Biochemist: The target is a Paraburkholderia protein containing a LysR family substrate-binding domain, and this sequence may be just one domain of it: MSPLFPRLIHAYRTQRPKVNISLLELSSSLQIEAIEQRELDVGLLRLPDNAPRTELVFTPLMEEPLLVAMHAGHRLAKATSIKIKDLRGDPFIAYPRAAGVAVSQQILALCAKRGFEPQVVQEAQQASTLIGLTATGLGIALVPATLQTIAVPGVVFRMLDETDTTTTLYIAHRYGDANARAMQFAELALGLR

The starting design is a 63-residue minibinder: MTLREEAEELLRELFPGAIILFWDDDDDDDDDDEARAVFMDRDGRFYLAYMEGNNLTIYFTTN

The predicted pose of the binder on its target:
Amino acid sequence: MSPLFPRLIHAYRTQRPKVNISLLELSSSLQIEAIEQRELDVGLLRLPDNAPRTELVFTPLMEEPLLVAMHAGHRLAKATSIKIKDLRGDPFIAYPRAAGVAVSQQILALCAKRGFEPQVVQEAQQASTLIGLTATGLGIALVPATLQTIAVPGVVFRMLDETDTTTTLYIAHRYGDANARAMQFAELALGLR
Amino acid sequence: MTLREEAEELLRELFPGAIILFWDDDDDDDDDDEARAVFMDRDGRFYLAYMEGNNLTIYFTTN
């Protein structure tokens, strides 16, 4: 479960009974499409291979490690060092390989760099489903570090002992005056961290 | 209180310590009934926020 959910319940109960609050996971591809259609001015996304780099500006906002999510009984759950090549024989749980799922594209490339194609045994559309499936022991998943806040009993998250296993969140916008606001936000966010 | 001010007050209640940046659509000719923001919570997580009337929608991404 997302840590955002308890905060929404608290706000609903105490301050604004007439305000409707919705929390929506919006994929990188949907955000790009919405920016192109002028339905969004600014997006927060990971960069898929087919991103339209001539119409949109992408500014790095945050870099975070990819972690291994696995059942607590997995052979590597207590290992002191895990490399991607150690995962060659494991079944993987991943987001769909369809165009626009940047993390899945990145994971495939990282495995290919180490000489293998991951055996994806299950796809999941949402982060909570992906993490929940690792709890069954069906497979492992490589996920951005922020997903470790999804607390599912029986799942552990482990660091990779690699130098190239980070993923980057970008702020995205159309060319124009939004550039200054995007840069201002990125600078403030970096200063906070 | 403007819609932007209402949205900011609500977002600060929901996400104490958040860094919030609001913006306007330059193509509109008048006051919009919308408030639009990007924000970061104190744990470093990023979100988009849209408020229209009494509806606050918060977007995030995991992929």
């Amino acid at each position: 479960m997302s840590p955002l959910f308890p905060r929404l319940i608290h706000a609903y109960r105490t301050q604004r009974p007439k305000v409707n609050i919705s929390l929506l996971e919006l994929s990188s591809s949907l955000q790009i499409e919405a920016i192109e259609q002028r339905e969004l001015d600014v997006g927060l996304l990971r960069l898929p291979d087919n991103a339209p780099r001539t119409e949109l500006v992408f500014t790095p906002l945050m870099e975070e490690p990819l972690l291994v999510a696995m059942h607590a009984g997995h052979r590597l759950a207590k290992a002191t060092s895990i490399k991607i090549k150690d995962l060659r024989g494991d079944p993987f749980i991943a987001y769909p390989r369809a165009a626009g799922v940047a993390v899945s594209q990145q994971i495939l490339a990282l495995c290919a760099k180490r000489g293998f194609e991951p055996q994806v045994v299950q796809e999941a559309q949402q982060a909570s489903t992906l993490i929940g499936l690792t709890a069954t022991g069906l497979g492992i998943a490589l996920v951005p570090a922020t997903l470790q806040t999804i607390a599912v009993p029986g799942v552990v998250f482990r660091m990779l002992d690699e130098t190239d296993t980070t993923t980057t969140l970008y702020i995205a916008h159309r060319y124009g005056d939004a550039n200054a606001r995007a840069m201002q936000f990125a600078e403030l966010a970096l200063g906070l961290r | 209180m403007t819609l932007r001010e209402e949205a900011e007050e609500l977002l600060r209640e929901l996400f104490p310590g958040a860094i919030i940046l609001f913006w306007d659509d330059d193509d509109d000719d008048d006051d919009d009934d919308e408030a639009r923001a990007v924000f970061m919570d104190r744990d470093g997580r990023f979100y988009l926020a849209y408020m229209e009337g009494n509806n606050l929608t918060i977007y995030f991404t995991t992929n």

What site does it occupy?

Structural biologist: The binder's fourth strand pairs with the target strand from N20 to L26. Its sheet covers a hydrophobic surface including target V42, L44 and F185, and its helix lies against target L8 and R16. All structures and changes in binding here are computed predictions, unconfirmed by measurement.

Biochemist: With that design as the baseline, how does the trial of N54→F + F60→A go?

Structural biologist: Binder N54, in a loop, makes a backbone hydrogen bond with target N20. Binder F60, in the fourth strand, rests against target L23, L24 and E25 and pairs with the backbone of L24 and L26. The variant scores far below the baseline and is dropped. No reliable bound arrangement emerges. Losing the aromatic ring may undermine the strand pairing, but either substitution could be responsible.

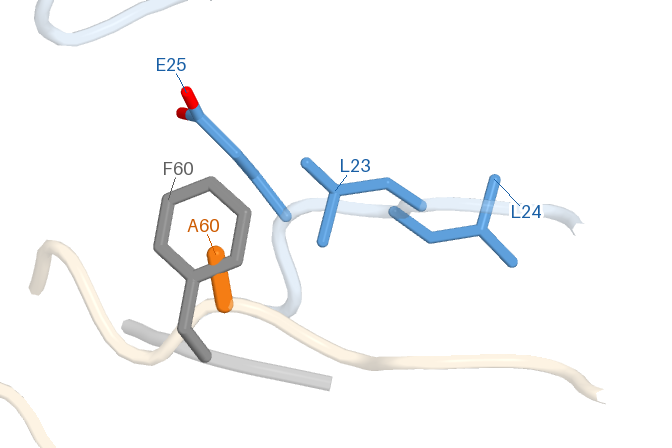
Binder F60→A is shown with the old side chain in gray, the new one in orange, and target L23, L24 and E25 in blue. Dashes in these pictures mark polar contacts in a single prediction; a bond that most other predictions lack is treated as absent in the text.

Biochemist: What about L48→I?

Structural biologist: L48, in the binder's third strand, touches target V42 and L44. The substitution is computed to be favorable and joins the baseline. Isoleucine keeps those neighbors and adds target G43, while binder L10, F15 and Y59 gain contacts with target Y12, F5 and L40, respectively. Beta-branched side chains suit strands, so this one may seat the sheet better.

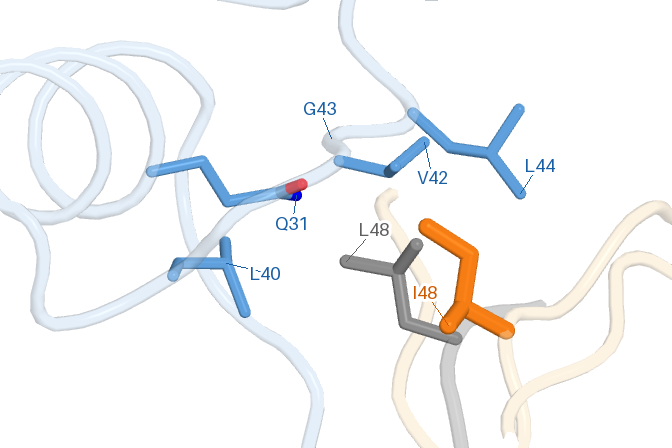
Binder L48→I is shown with target V42, G43 and L44.

Biochemist: And L21→I + F60→Y?

Structural biologist: In this baseline, L21 in the binder's first strand has no consistent partner, and F60 still lies along target L23, L24 and E25. The pair scores about level and is not kept. Tyrosine preserves the ring's contacts and the backbone pairing, which suggests its hydroxyl is tolerated. Isoleucine only grazes target L190.

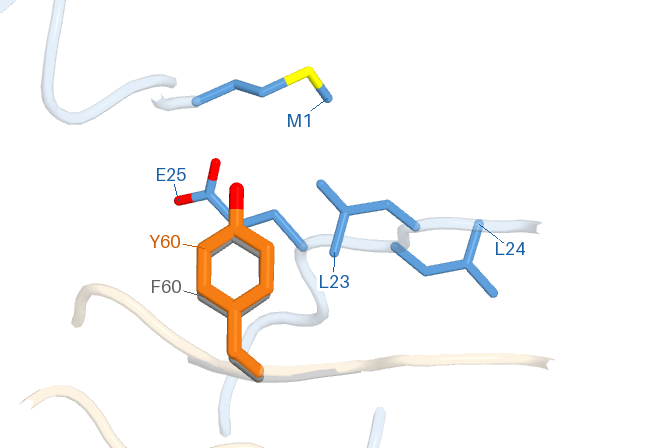
Binder F60→Y appears beside target L23, L24 and E25.

Biochemist: What does L21→I do alone?

Structural biologist: It replaces that same unengaged leucine and is computed to be neutral, so the baseline stands. This time isoleucine meets target Q184 and F185, but contacts elsewhere disappear, including binder F15 with target F5. The gains and losses may cancel.

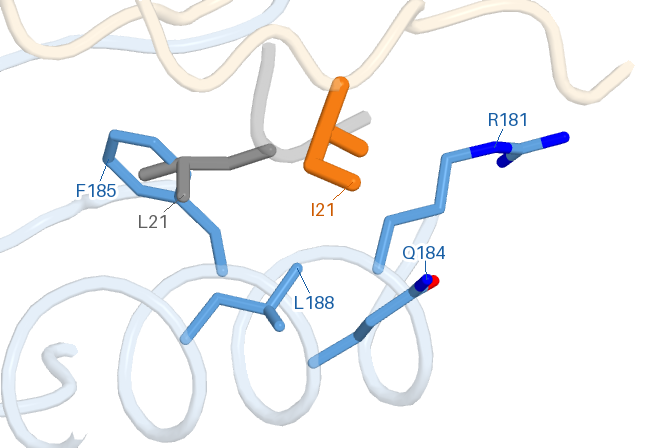
Binder L21→I is drawn near target Q184 and F185, with the old binder overlaid on the new pose.

Biochemist: How does V38→Y fare?

Structural biologist: V38, in the binder's second strand, just brushes target L44. Tyrosine scores about the same, so valine stays. The ring reaches target V42, L44 and F185, with a hydrogen bond to the V42 backbone. However, the binder shifts, and its R36 loses a salt bridge to target D41. Accommodating the ring seems to cost about what it gains.

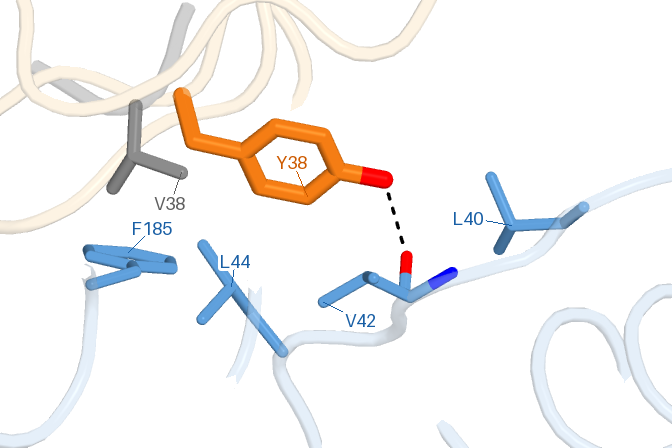
Binder V38→Y is shown among target L40, V42, L44 and F185.

Biochemist: What happens with R42→K?

Structural biologist: Binder R42 sits in a loop without a lasting target contact. The result is essentially unchanged, and arginine stays. Lysine finds no partner either, as expected for a like-charged replacement away from the interface.

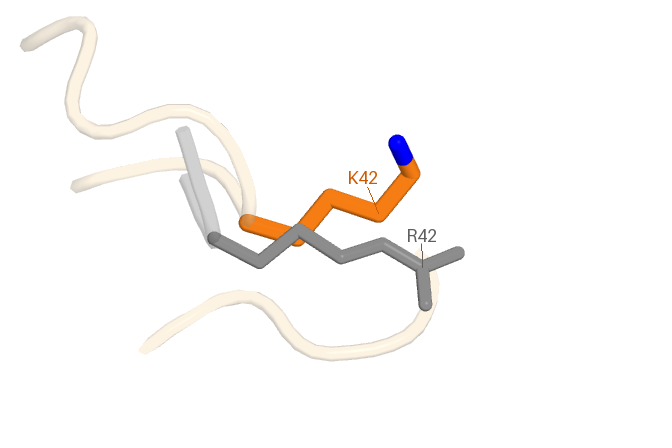
Binder R42→K is shown with no target residue close enough to draw.

Biochemist: And with E9→A?

Structural biologist: E9, in the binder's helix, forms a salt bridge with target R16. Alanine scores level with the baseline and is not adopted. It makes no stable contact, and binder E13 also loses its bridge to R16. These charge pairs probably contribute little, perhaps because water competes for them.

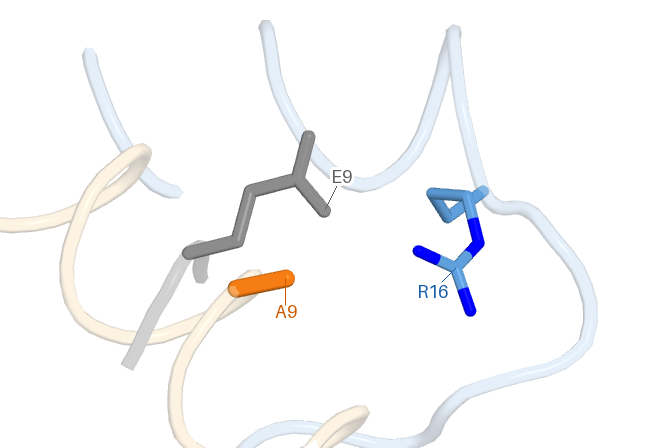
Binder E9→A appears with target R16.

Biochemist: What does the R4→I trial show?

Structural biologist: R4, also in the binder's helix, has no regular target partner. The substitution is computed to be neutral and is left out. Isoleucine is equally unengaged. Elsewhere contacts are traded, apparently evenly: binder I19 gains target L188, for example, while binder F22 loses target F185.

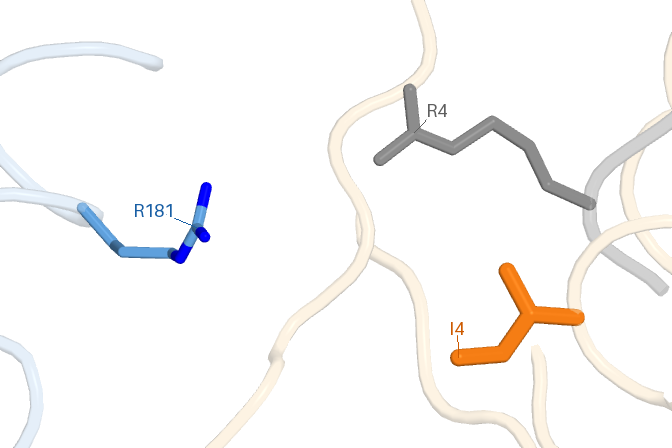
Binder R4→I is drawn with target R181.

Biochemist: How about T62→M?

Structural biologist: T62, in the binder's tail, hydrogen-bonds to target E25 and Y95 and nestles against E25, A127 and L147. Methionine scores below the baseline and is discarded. It lies against target E25, S27, Y95 and V101 and makes a backbone bond with L26, but threonine's hydrogen bonds are gone. Binder T61 also loses its hold on target L26 and L45. A long side chain without a hydroxyl probably cannot fit this partly polar niche and displaces the tail.

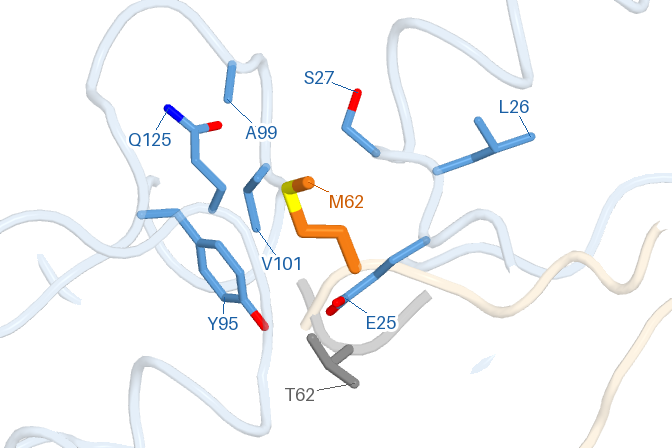
Binder T62→M is shown with target E25, L26, S27, Y95 and V101.

Biochemist: What comes of D43→F + N63→S?

Structural biologist: Binder D43, in a loop, touches target T149. The binder's terminal N63 touches target Y95 and V101 and makes a backbone bond with A102. Together the substitutions score on a par with the baseline, and neither is retained. Phenylalanine still meets T149, while serine keeps Y95 and A102 but loses V101. The backbone bond needs no particular side chain, which may explain some of the tolerance.

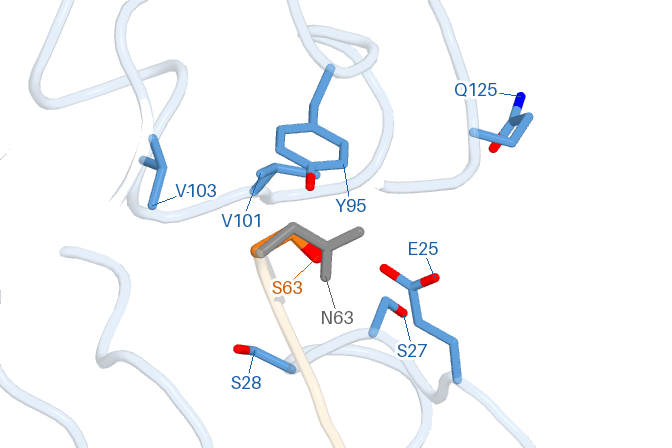
Binder N63→S appears near target S27, Y95 and V101.

Biochemist: And L14→F?

Structural biologist: L14, in the binder's helix, contacts target L8 and I21. The computed effect is negligible, so leucine remains. Phenylalanine keeps those contacts and adds target A11 and Y12, while binder E13 loses its bridge to target R16. There seems to be room for a ring, but touching more residues need not improve predicted binding.

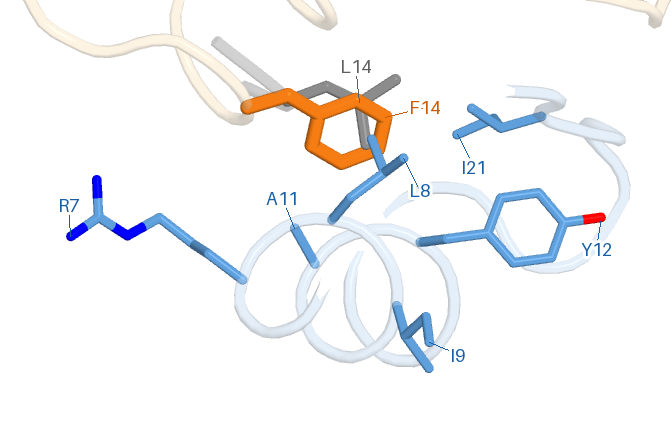
Binder L14→F is shown among target L8, A11, Y12 and I21.

Biochemist: What does V38→L do?

Structural biologist: The binder's valine still makes only glancing contact with target L44. Leucine scores above the baseline and is carried forward alongside I48. It reaches target L61, and binder Y47 now meets target L23, although binder E13 and F15 lose contacts. Given the neutral tyrosine result, I infer that a modest aliphatic extension fills this space without the shift that the ring brings.

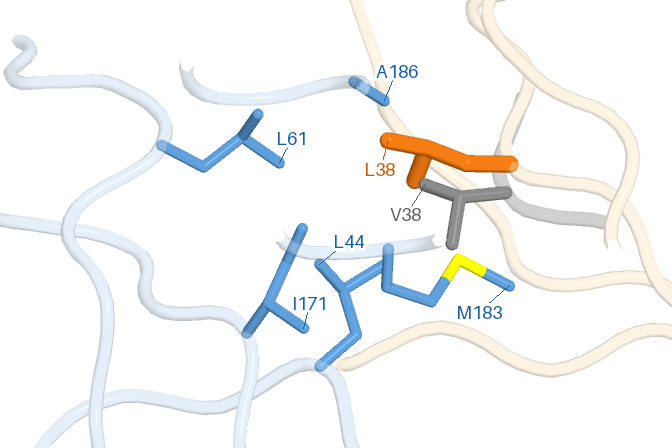
Binder V38→L is drawn with target L44, L61 and I171.

Biochemist: How does T57→M turn out?

Structural biologist: T57, in the binder's fourth strand, leans on target L24. Methionine is computed to be unfavorable, so threonine stays. The longer chain keeps L24 and adds target S22, so the contacts don't explain the result. Losing threonine's preference for strands is one possibility.

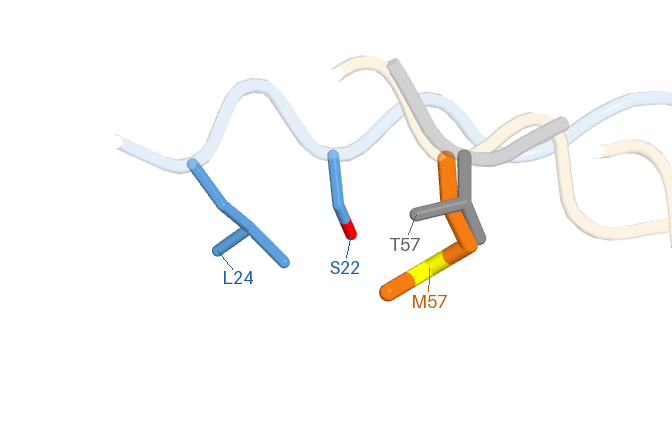
Binder T57→M appears beside target S22 and L24.

Biochemist: What about D24→S + R45→W?

Structural biologist: Binder D24, in a loop, scarcely reaches target A182. R45, in the binder's third strand, hydrogen-bonds to target T149 and the backbone of T146. This pair scores above the baseline, and both are kept. Tryptophan retains a hydrogen bond to T149 while lying against target T146, L147 and I150. Serine contacts target F185, and binder D25 gains a backbone hydrogen bond to target Q184. An indole offers both a broad nonpolar face and a hydrogen bond donor, plausibly suiting its mixed patch, but neither substitution can be credited alone.

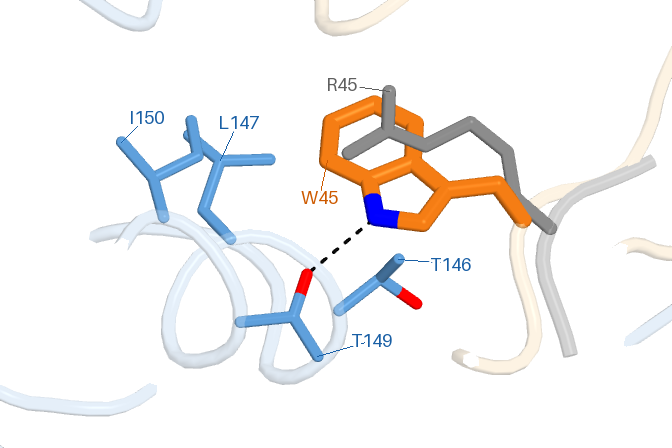
Binder R45→W is shown with target T146, L147, T149 and I150.

Biochemist: And L56→R?

Structural biologist: L56, in the binder's fourth strand, sits against target I21 and pairs with the backbone of N20 and S22. Arginine scores far below the baseline and is rejected. Those local contacts persist, but binder S24, D25 and E34 lose their links to target F185, Q184 and R181, respectively. A charge beside hydrophobic I21 is probably costly and may unsettle the wider interface.

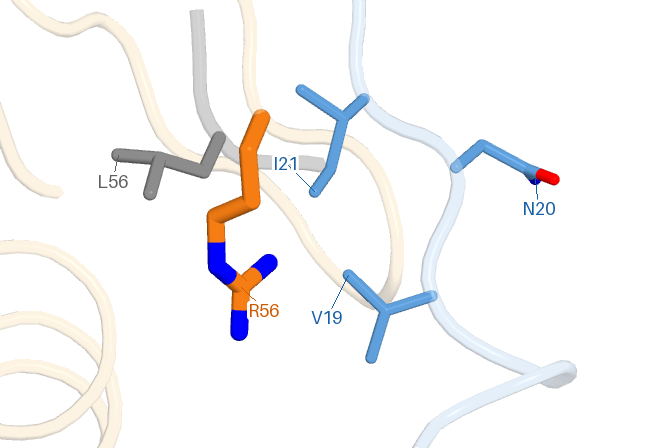
Binder L56→R is drawn with target V19, N20 and I21.

Biochemist: Which design is best overall?

Structural biologist: The one carrying D24→S + V38→L + R45→W + L48→I. It scores far above the starting design, and its interface is predicted with confidence. Its sequence is: MTLREEAEELLRELFPGAIILFWSDDDDDDDDDEARALFMDRDGWFYIAYMEGNNLTIYFTTN

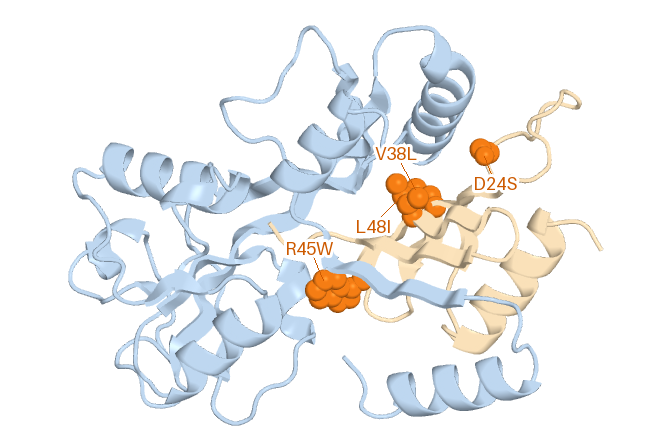
The final complex has the target in pale blue and the binder in pale orange, with side chains that differ from the start as orange spheres.

Biochemist: So what does this target want from a binder?

Structural biologist: The predictions favor a strand paired with target N20 to L26, with hydrophobic side chains at binder positions 56 and 58, threonine at 57, and probably an aromatic ring at 60. Beyond it, they favor a small hydroxyl-bearing residue at 62, facing target E25 and Y95.

Across the binder's sheet, they favor isoleucine at 48 against target V42 and L44, and leucine at 38 against target L61 and F185. Tryptophan at 45, by target T146 to I150, and serine at 24, by target F185, are supported as a pair.

They argue against arginine at binder position 56, methionine at 57 or 62, and N54→F + F60→A together. The substitutions tried in the binder's helix make little predicted difference, so the fit of the sheet and its tail deserves the most attention.